Designing a minibinder for a Clostridium botulinum ATP-binding cassette protein

The target is an ATP-binding cassette domain-containing protein from Clostridium botulinum, with this sequence: MYAKIFACVAQHVSIDEHLSLMKNMIFQSRMYKVDAQVAKERINSLIDSFELFRYQKYPTASYFGGVKRRLDIAMNMASMPQILFLDEPTVGMDVESRKAIWKMLLKIRDEYGTTIFLTTHYLEEADQLSDSICIMKDGKEVA

The site is a largely hydrophobic stretch of beta sheet with neighbouring helices and loops. Our starting binder has 65 residues: SVEIIPLDGEGTDAAIRRIAARAREVLEAKRRAERGEPAPPPPKIILISVPLDEEILRRLRRLLQ

Structure prediction before any mutation:
Amino acid sequence: MYAKIFACVAQHVSIDEHLSLMKNMIFQSRMYKVDAQVAKERINSLIDSFELFRYQKYPTASYFGGVKRRLDIAMNMASMPQILFLDEPTVGMDVESRKAIWKMLLKIRDEYGTTIFLTTHYLEEADQLSDSICIMKDGKEVA
Amino acid sequence: SVEIIPLDGEGTDAAIRRIAARAREVLEAKRRAERGEPAPPPPKIILISVPLDEEILRRLRRLLQ
Repeated sequence: MYAKIFACVAQHVSIDEHLSLMKNMIFQSRMYKVDAQVAKERINSLIDSFELFRYQKYPTASYFGGVKRRLDIAMNMASMPQILFLDEPTVGMDVESRKAIWKMLLKIRDEYGTTIFLTTHYLEEADQLSDSICIMKDGKEVA
Repeated sequence: SVEIIPLDGEGTDAAIRRIAARAREVLEAKRRAERGEPAPPPPKIILISVPLDEEILRRLRRLLQ
């Protein structure tokens, strides 16, 4: 029951590099027990929405870290979760890769209506994901 | 909108319970809204000030089951 309500994306990317992008998405949808009649259209929609189509022709083992993380997040959206837990989603990434992840998370928040529980020690990341008002309780103490 | 869960100074077990409790509140608000009942809108992004490692995420998964 709750397995379809929330999804978790750990800091370590959890894709199968022996599988294509499409097969990773299909595998994850089966793990989430997504109805087969819905899964194909949903996976294609997620690939399009998160701009992953261009990577389908390359082996997933060749993906640089930002693309692997985006695939990992997209796979976990296959269940259309109400809550998504993300552990430091942009750690160790260059600026362009971080921006791509932020764009993806904003789309998840705004277009998929998913509530995101996010860890980060980057204040810029918290600011980029808010509506320009980010309240950190530690930061409110100006500590 | 952004909400911050203050985990500083708390033990790991207390932090996990607080995160789980907040997640249940969000789910309840969403469920009430789907039924057309009055409910505050659920928050969109909730920041947690300490990392969630894979063990904590597994515990959250079990608690929210």

The binder's second strand pairs with target I116 and L118, while its two helices cover target F6, I83, F85 and F117. Every structure and binding change here is a computational prediction, not an observation.

Does a candidate with R22E, I45A and I48L gain or lose affinity compared with the start? It is predicted to lose affinity. On the pairing strand, the small A45 gives up target R109, though it adds backbone bonding to target D131, and L48 trades target T119 for L118. Binder position 22 still touches target F117. Reduced packing may be responsible, but the mutations cannot be separated.

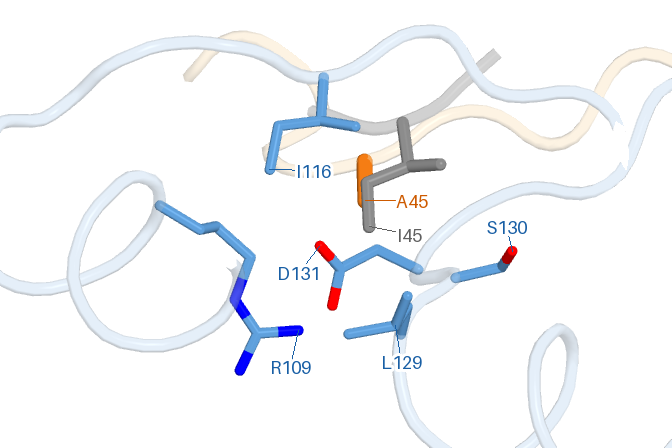
I45A near target R109, L129 and D131, with the old side chain gray, the new one orange and target residues blue. Only one of the repeated predictions is pictured each time, with dashes for its possible hydrogen bonds; the text counts only contacts that most of the models share.

Is L27K with I45S deleterious to binding? Yes, severely so in the prediction. Binder L27 had rested against target I5, Q82 and I83, and binder I45 against target R109 and L129. Now the binder cannot be placed reliably, perhaps because two hydrophobic contacts turn polar at once.

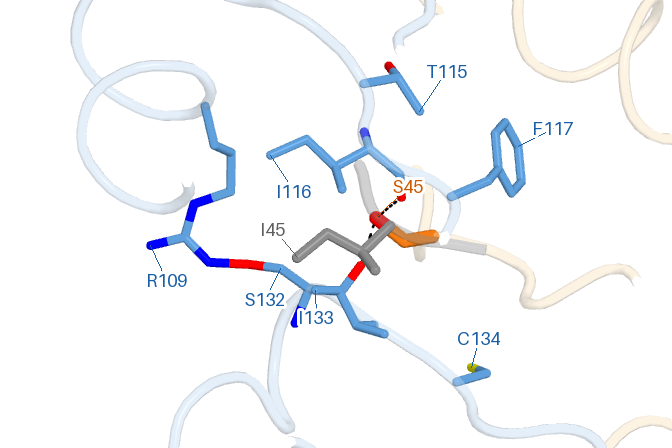
I45S with target R109, I116 and F117.

Suppose I45L, L47M and L60I are present. Is this a poorer binder? Yes, it is predicted to be poorer. Binder L45 exchanges target R109 for I116 and L118, M47 adds target A126 and L129, and I60 keeps target F85. Meanwhile binder I4 leaves target I135 and M136, suggesting that even conservative swaps can disturb a neighbouring strand.

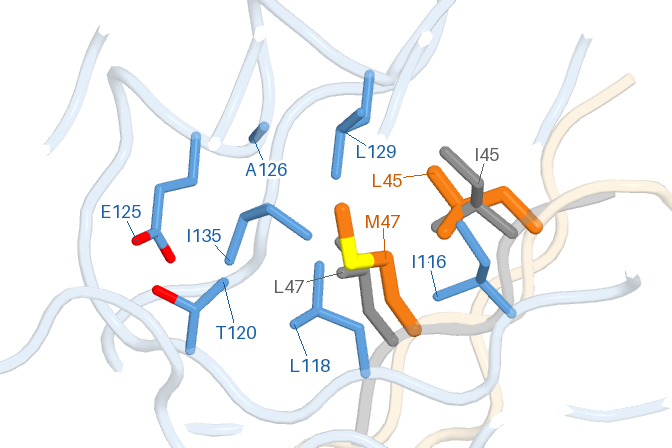
L47M and I45L with target I116, L118, A126 and L129.

How does binding shift with A23E? It is expected to weaken greatly. Binder A23, in the first helix, lies against target F117, and the mutant has no dependable bound structure. A larger, charged side chain probably finds neither room nor water beside that ring.

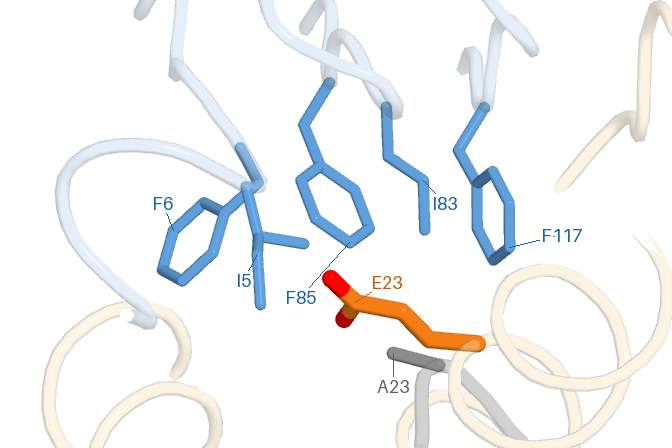
A23E with target I83, F85 and F117.

Does P43K gain or lose affinity? Neither; predicted affinity is about the same. In the loop before the pairing strand, proline's backbone hydrogen bonded to target T115. Lysine instead touches target R109 and D110 and bonds to the latter's backbone, apparently an even trade. The starting design remains the running best.

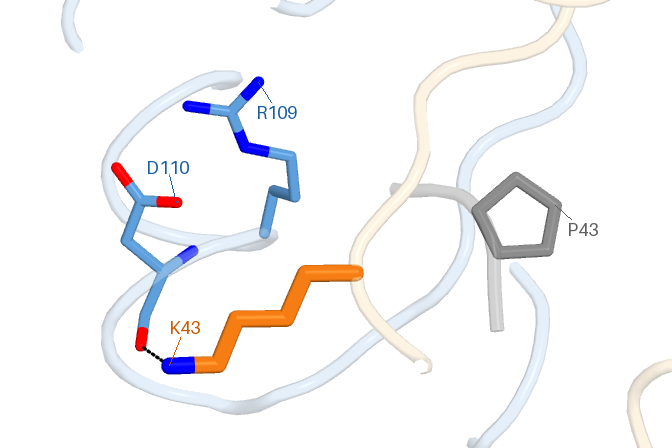
P43K with target R109 and D110, the old binder laid onto the new pose.

Are V26T and I48Y deleterious together? Yes, the computed loss is large. Binder T26 keeps valine's partners, target I83 and T115. Y48 retains its backbone pairing but no longer packs against target F117 and T119, and both binder helices lose contact with a target ring. Tyrosine may be too bulky here, although threonine's polarity could also contribute.

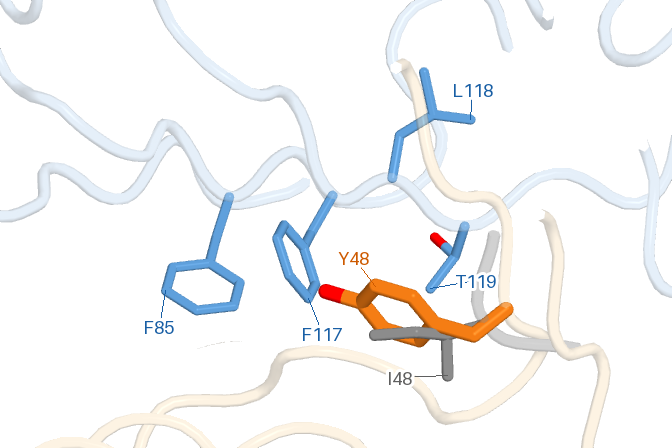
I48Y with target F85, F117, L118 and T119.

Suppose the binder carries K44I. Does it become poorer? No, it is predicted to be better. Lysine, at the start of the pairing strand, touched target R109 and paired with the backbone of target I116. Isoleucine gives up that bond but packs against target R109, I116 and I133, a setting that plausibly suits a branched hydrophobic residue. The binder shifts, bringing its S1 and P42 to target R109, and this candidate becomes the running best.

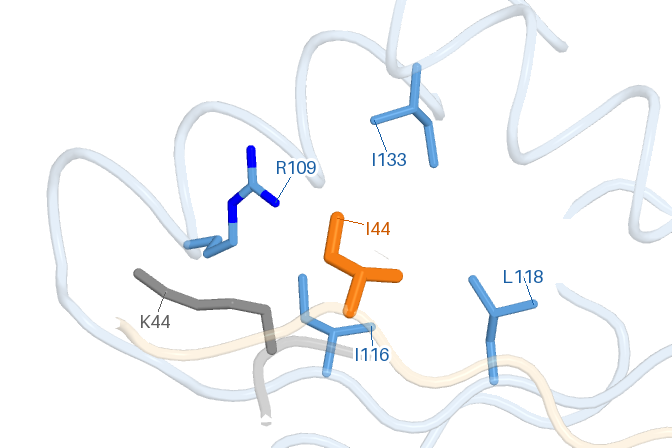
K44I with target R109, I116, L118 and I133.

How does binding respond to K30M and P51S? It is expected to strengthen. In the first helix, methionine keeps lysine's contact with target Q82 without the charge. Binder P51 only grazed target D87, whereas serine hydrogen bonds to target H121, and its loop neighbours V50 and L52 gain contacts with target T119 and D87. Either mutation could be responsible, and both are carried forward.

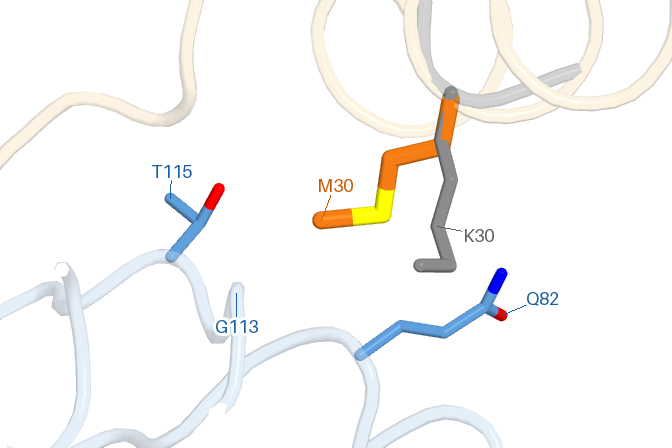
K30M with target Q82, G113 and T115.

Does P38G gain or lose affinity against this running best? It loses a great deal of predicted affinity. Neither residue at this loop position holds a contact with the target, so direct interactions do not explain it. Glycine may loosen a loop that proline stiffened: the pose moves, and binder S1 and P42 both let go of target R109.

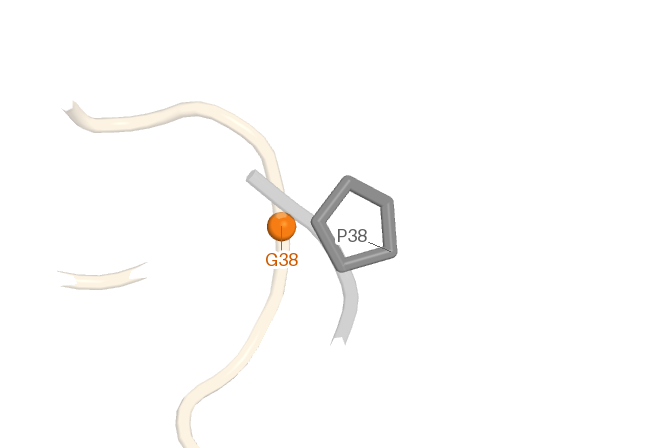
P38G, with no target residue close enough to draw.

Is P38G deleterious when joined by P43K and R59Q? Yes, modelled binding is weaker. Binder positions 38 and 59 have no lasting target contact before or after. K43 keeps the pairing with target I116 and replaces packing against target T115 with a backbone hydrogen bond. Binder S1 again loses target R109, and L57 loses target F85. Given its effect alone, P38G is the likeliest cause.

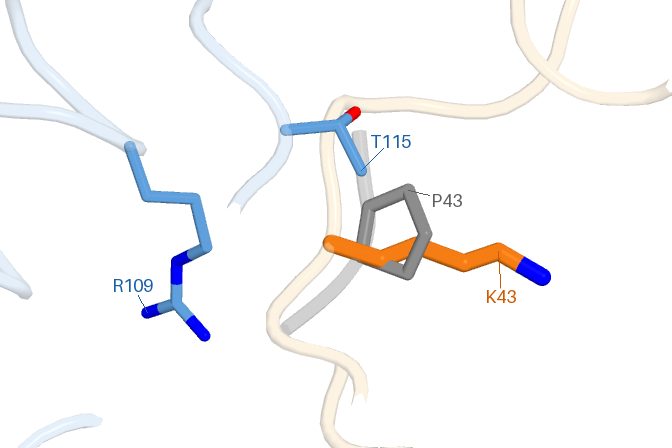
P43K with target R109 and T115.

Suppose we have R22V, I45K and R61E. Is the binder poorer? Yes, far poorer by prediction. Binder positions 22 and 45 still touch target F117, and 61 still touches target F6, so the contacts alone give no explanation. Notice, though, that the strand has slipped by one residue since the start: binder I45 has taken over from I46, pairing with target I116 and L118 and facing F117. A charge there may be costly.

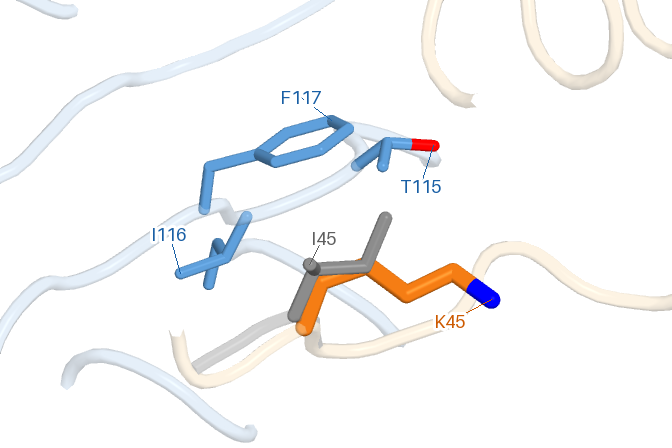
I45K with target T115, I116 and F117.

What happens to binding with A23P, L27M and R61L? It is predicted to weaken sharply, and no trustworthy pose emerges. Binder A23 had met target F117, L27 the patch around target I83, and R61 target F6. Proline within a helix breaks its backbone hydrogen bonding, making A23P the natural suspect, though it is not tested alone.

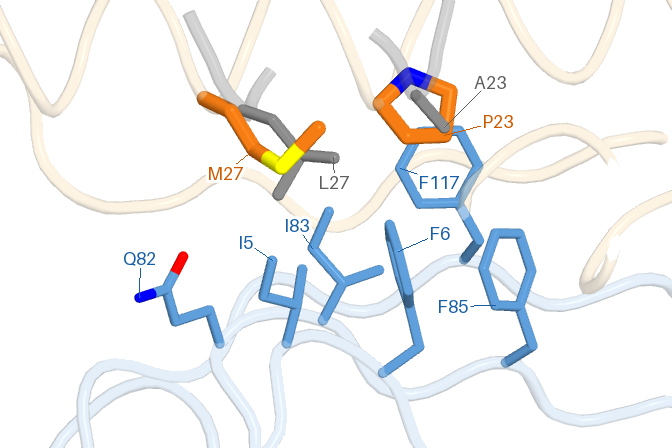
L27M and A23P with target I5, Q82, I83 and F117.

Does the combination of P43K, I48D and V50I gain or lose affinity? It is predicted to gain. Binder K43 keeps the pairing with target I116, bonds through its backbone to target T115 and forms a salt bridge with target E141. D48 gives up isoleucine's contact with target L123, and I50 only brushes target T119, where valine packed. The salt bridge may help, but earlier candidates with P43K neither formed it nor improved, so credit belongs to the set. All three join the running best.

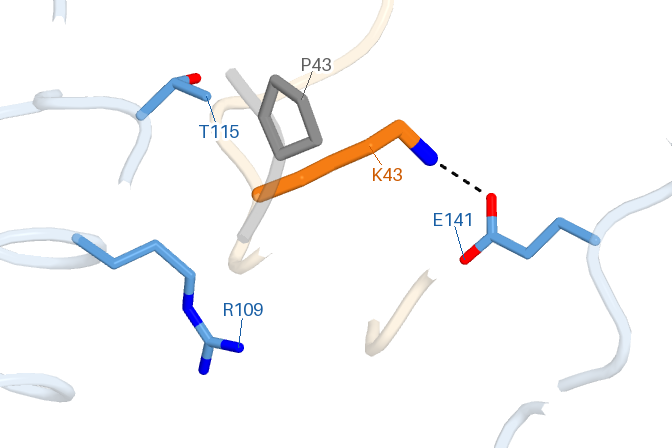
P43K with target R109, T115 and E141.

Is I4T with L47Q deleterious? Yes, strongly so in the model. On the binder's first strand, T4 only skims target I135, where isoleucine packed. On the second, Q47 adds hydrogen bonds to target T119 and T120 but loses leucine's contact with target F117, and the pose shifts. The new polar bonds apparently cannot repay the lost hydrophobic packing.

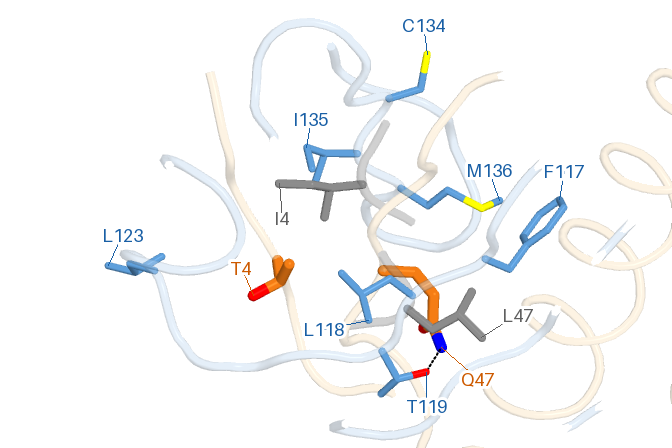
L47Q and I4T with target F117, T119, I135 and M136.

Suppose R22W, P42V and S51M are introduced. Does the binder become poorer? Yes, it is computed to be much poorer. Binder W22 stays against target F117, V42 adds target T114 to proline's partners, and M51, like the serine here, hardly meets the target. Elsewhere, binder I19 and V26 both lose target F117. Tryptophan may crowd them away, or the loop may miss proline's stiffness.

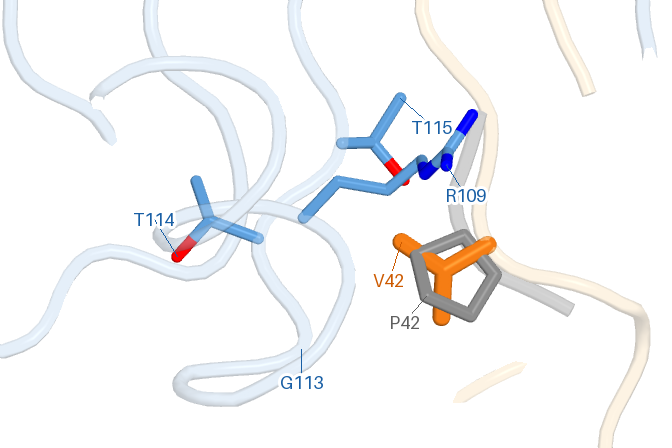
P42V with target R109, G113 and T114.

How does binding shift with L47F, L57A and L64F? It is expected to weaken markedly. Binder F47 keeps target F117 and adds backbone pairing with target T120. In the second helix, however, both replacements lose target F85, and A57 scarcely reaches target C8. Uncovering that part of the sheet is a plausible cause.

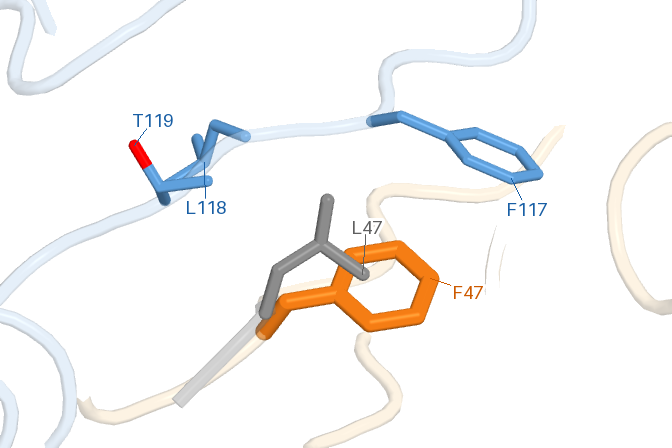
L47F with target F117, L118 and T119.

Does E3T gain or lose affinity? It loses predicted affinity. At this position on the binder's first strand, both residues lie against target M136, and binder V2 even gains contacts with target I133 and C134. The contacts do not account for the loss.

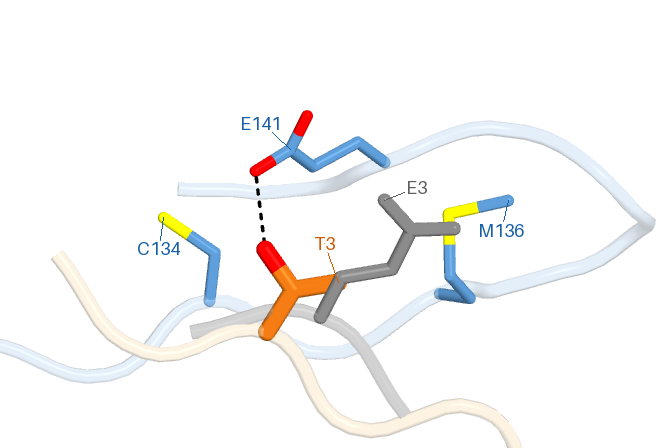
E3T with target C134, M136 and E141.

Is L7F deleterious? No, it is predicted to be about neutral. Neither side chain at this loop position steadily touches the target, which may explain the tolerance. Binder S1 and V2 pick up target D131 and S130, while I19 loses target F117. The mutation is not kept.

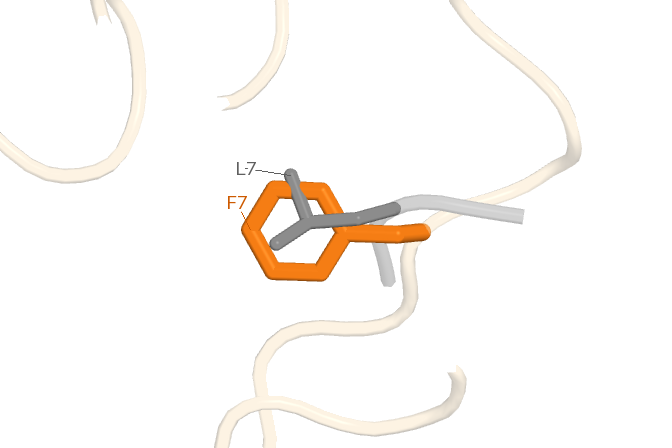
L7F, with no target residue near enough to show.

The overall best design carries K30M, P43K, K44I, I48D, V50I and P51S, and is predicted to bind far better than the start, with a confidently modelled interface. Its sequence is: SVEIIPLDGEGTDAAIRRIAARAREVLEAMRRAERGEPAPPPKIIILDSISLDEEILRRLRRLLQ

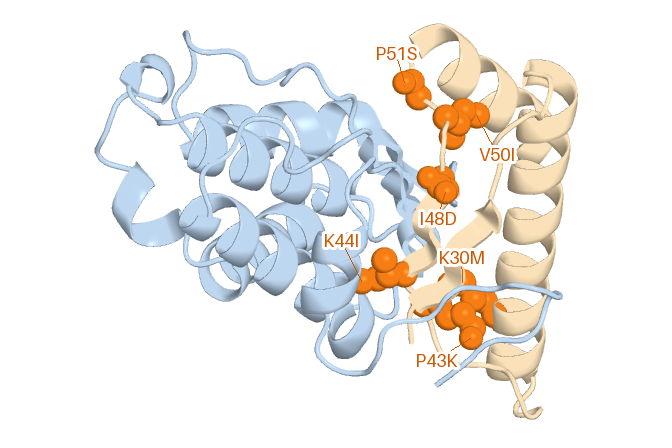
The whole final complex, with the target pale blue, the binder pale orange and side chains that differ from the start as orange spheres.

So what does this target want? The predictions favor a strand that extends its sheet, with binder positions 43, 45 and 47 pairing to target I116 and L118. That strand does best with hydrophobic side chains on both faces: I45 and L47 toward target F117, and I44 and I46 toward target L118. Beside it, binder E3 and I4 cover target M136 and I135. The first helix supplies a small A23 against target F117, surrounded by aliphatic I19, V26 and L27, while binder leucines 52, 57, 60 and 64 cover target F85. At the edges, binder M30 and S51 are favored together, as are K43, D48 and I50.

The predictions argue against charge at binder position 23, glycine in place of P38 and threonine in place of E3. Less certainly, since these mutations come in groups, they discourage polar side chains at binder positions 4, 27, 45 and 47, proline within the first helix, and replacing the leucines that cover target F85.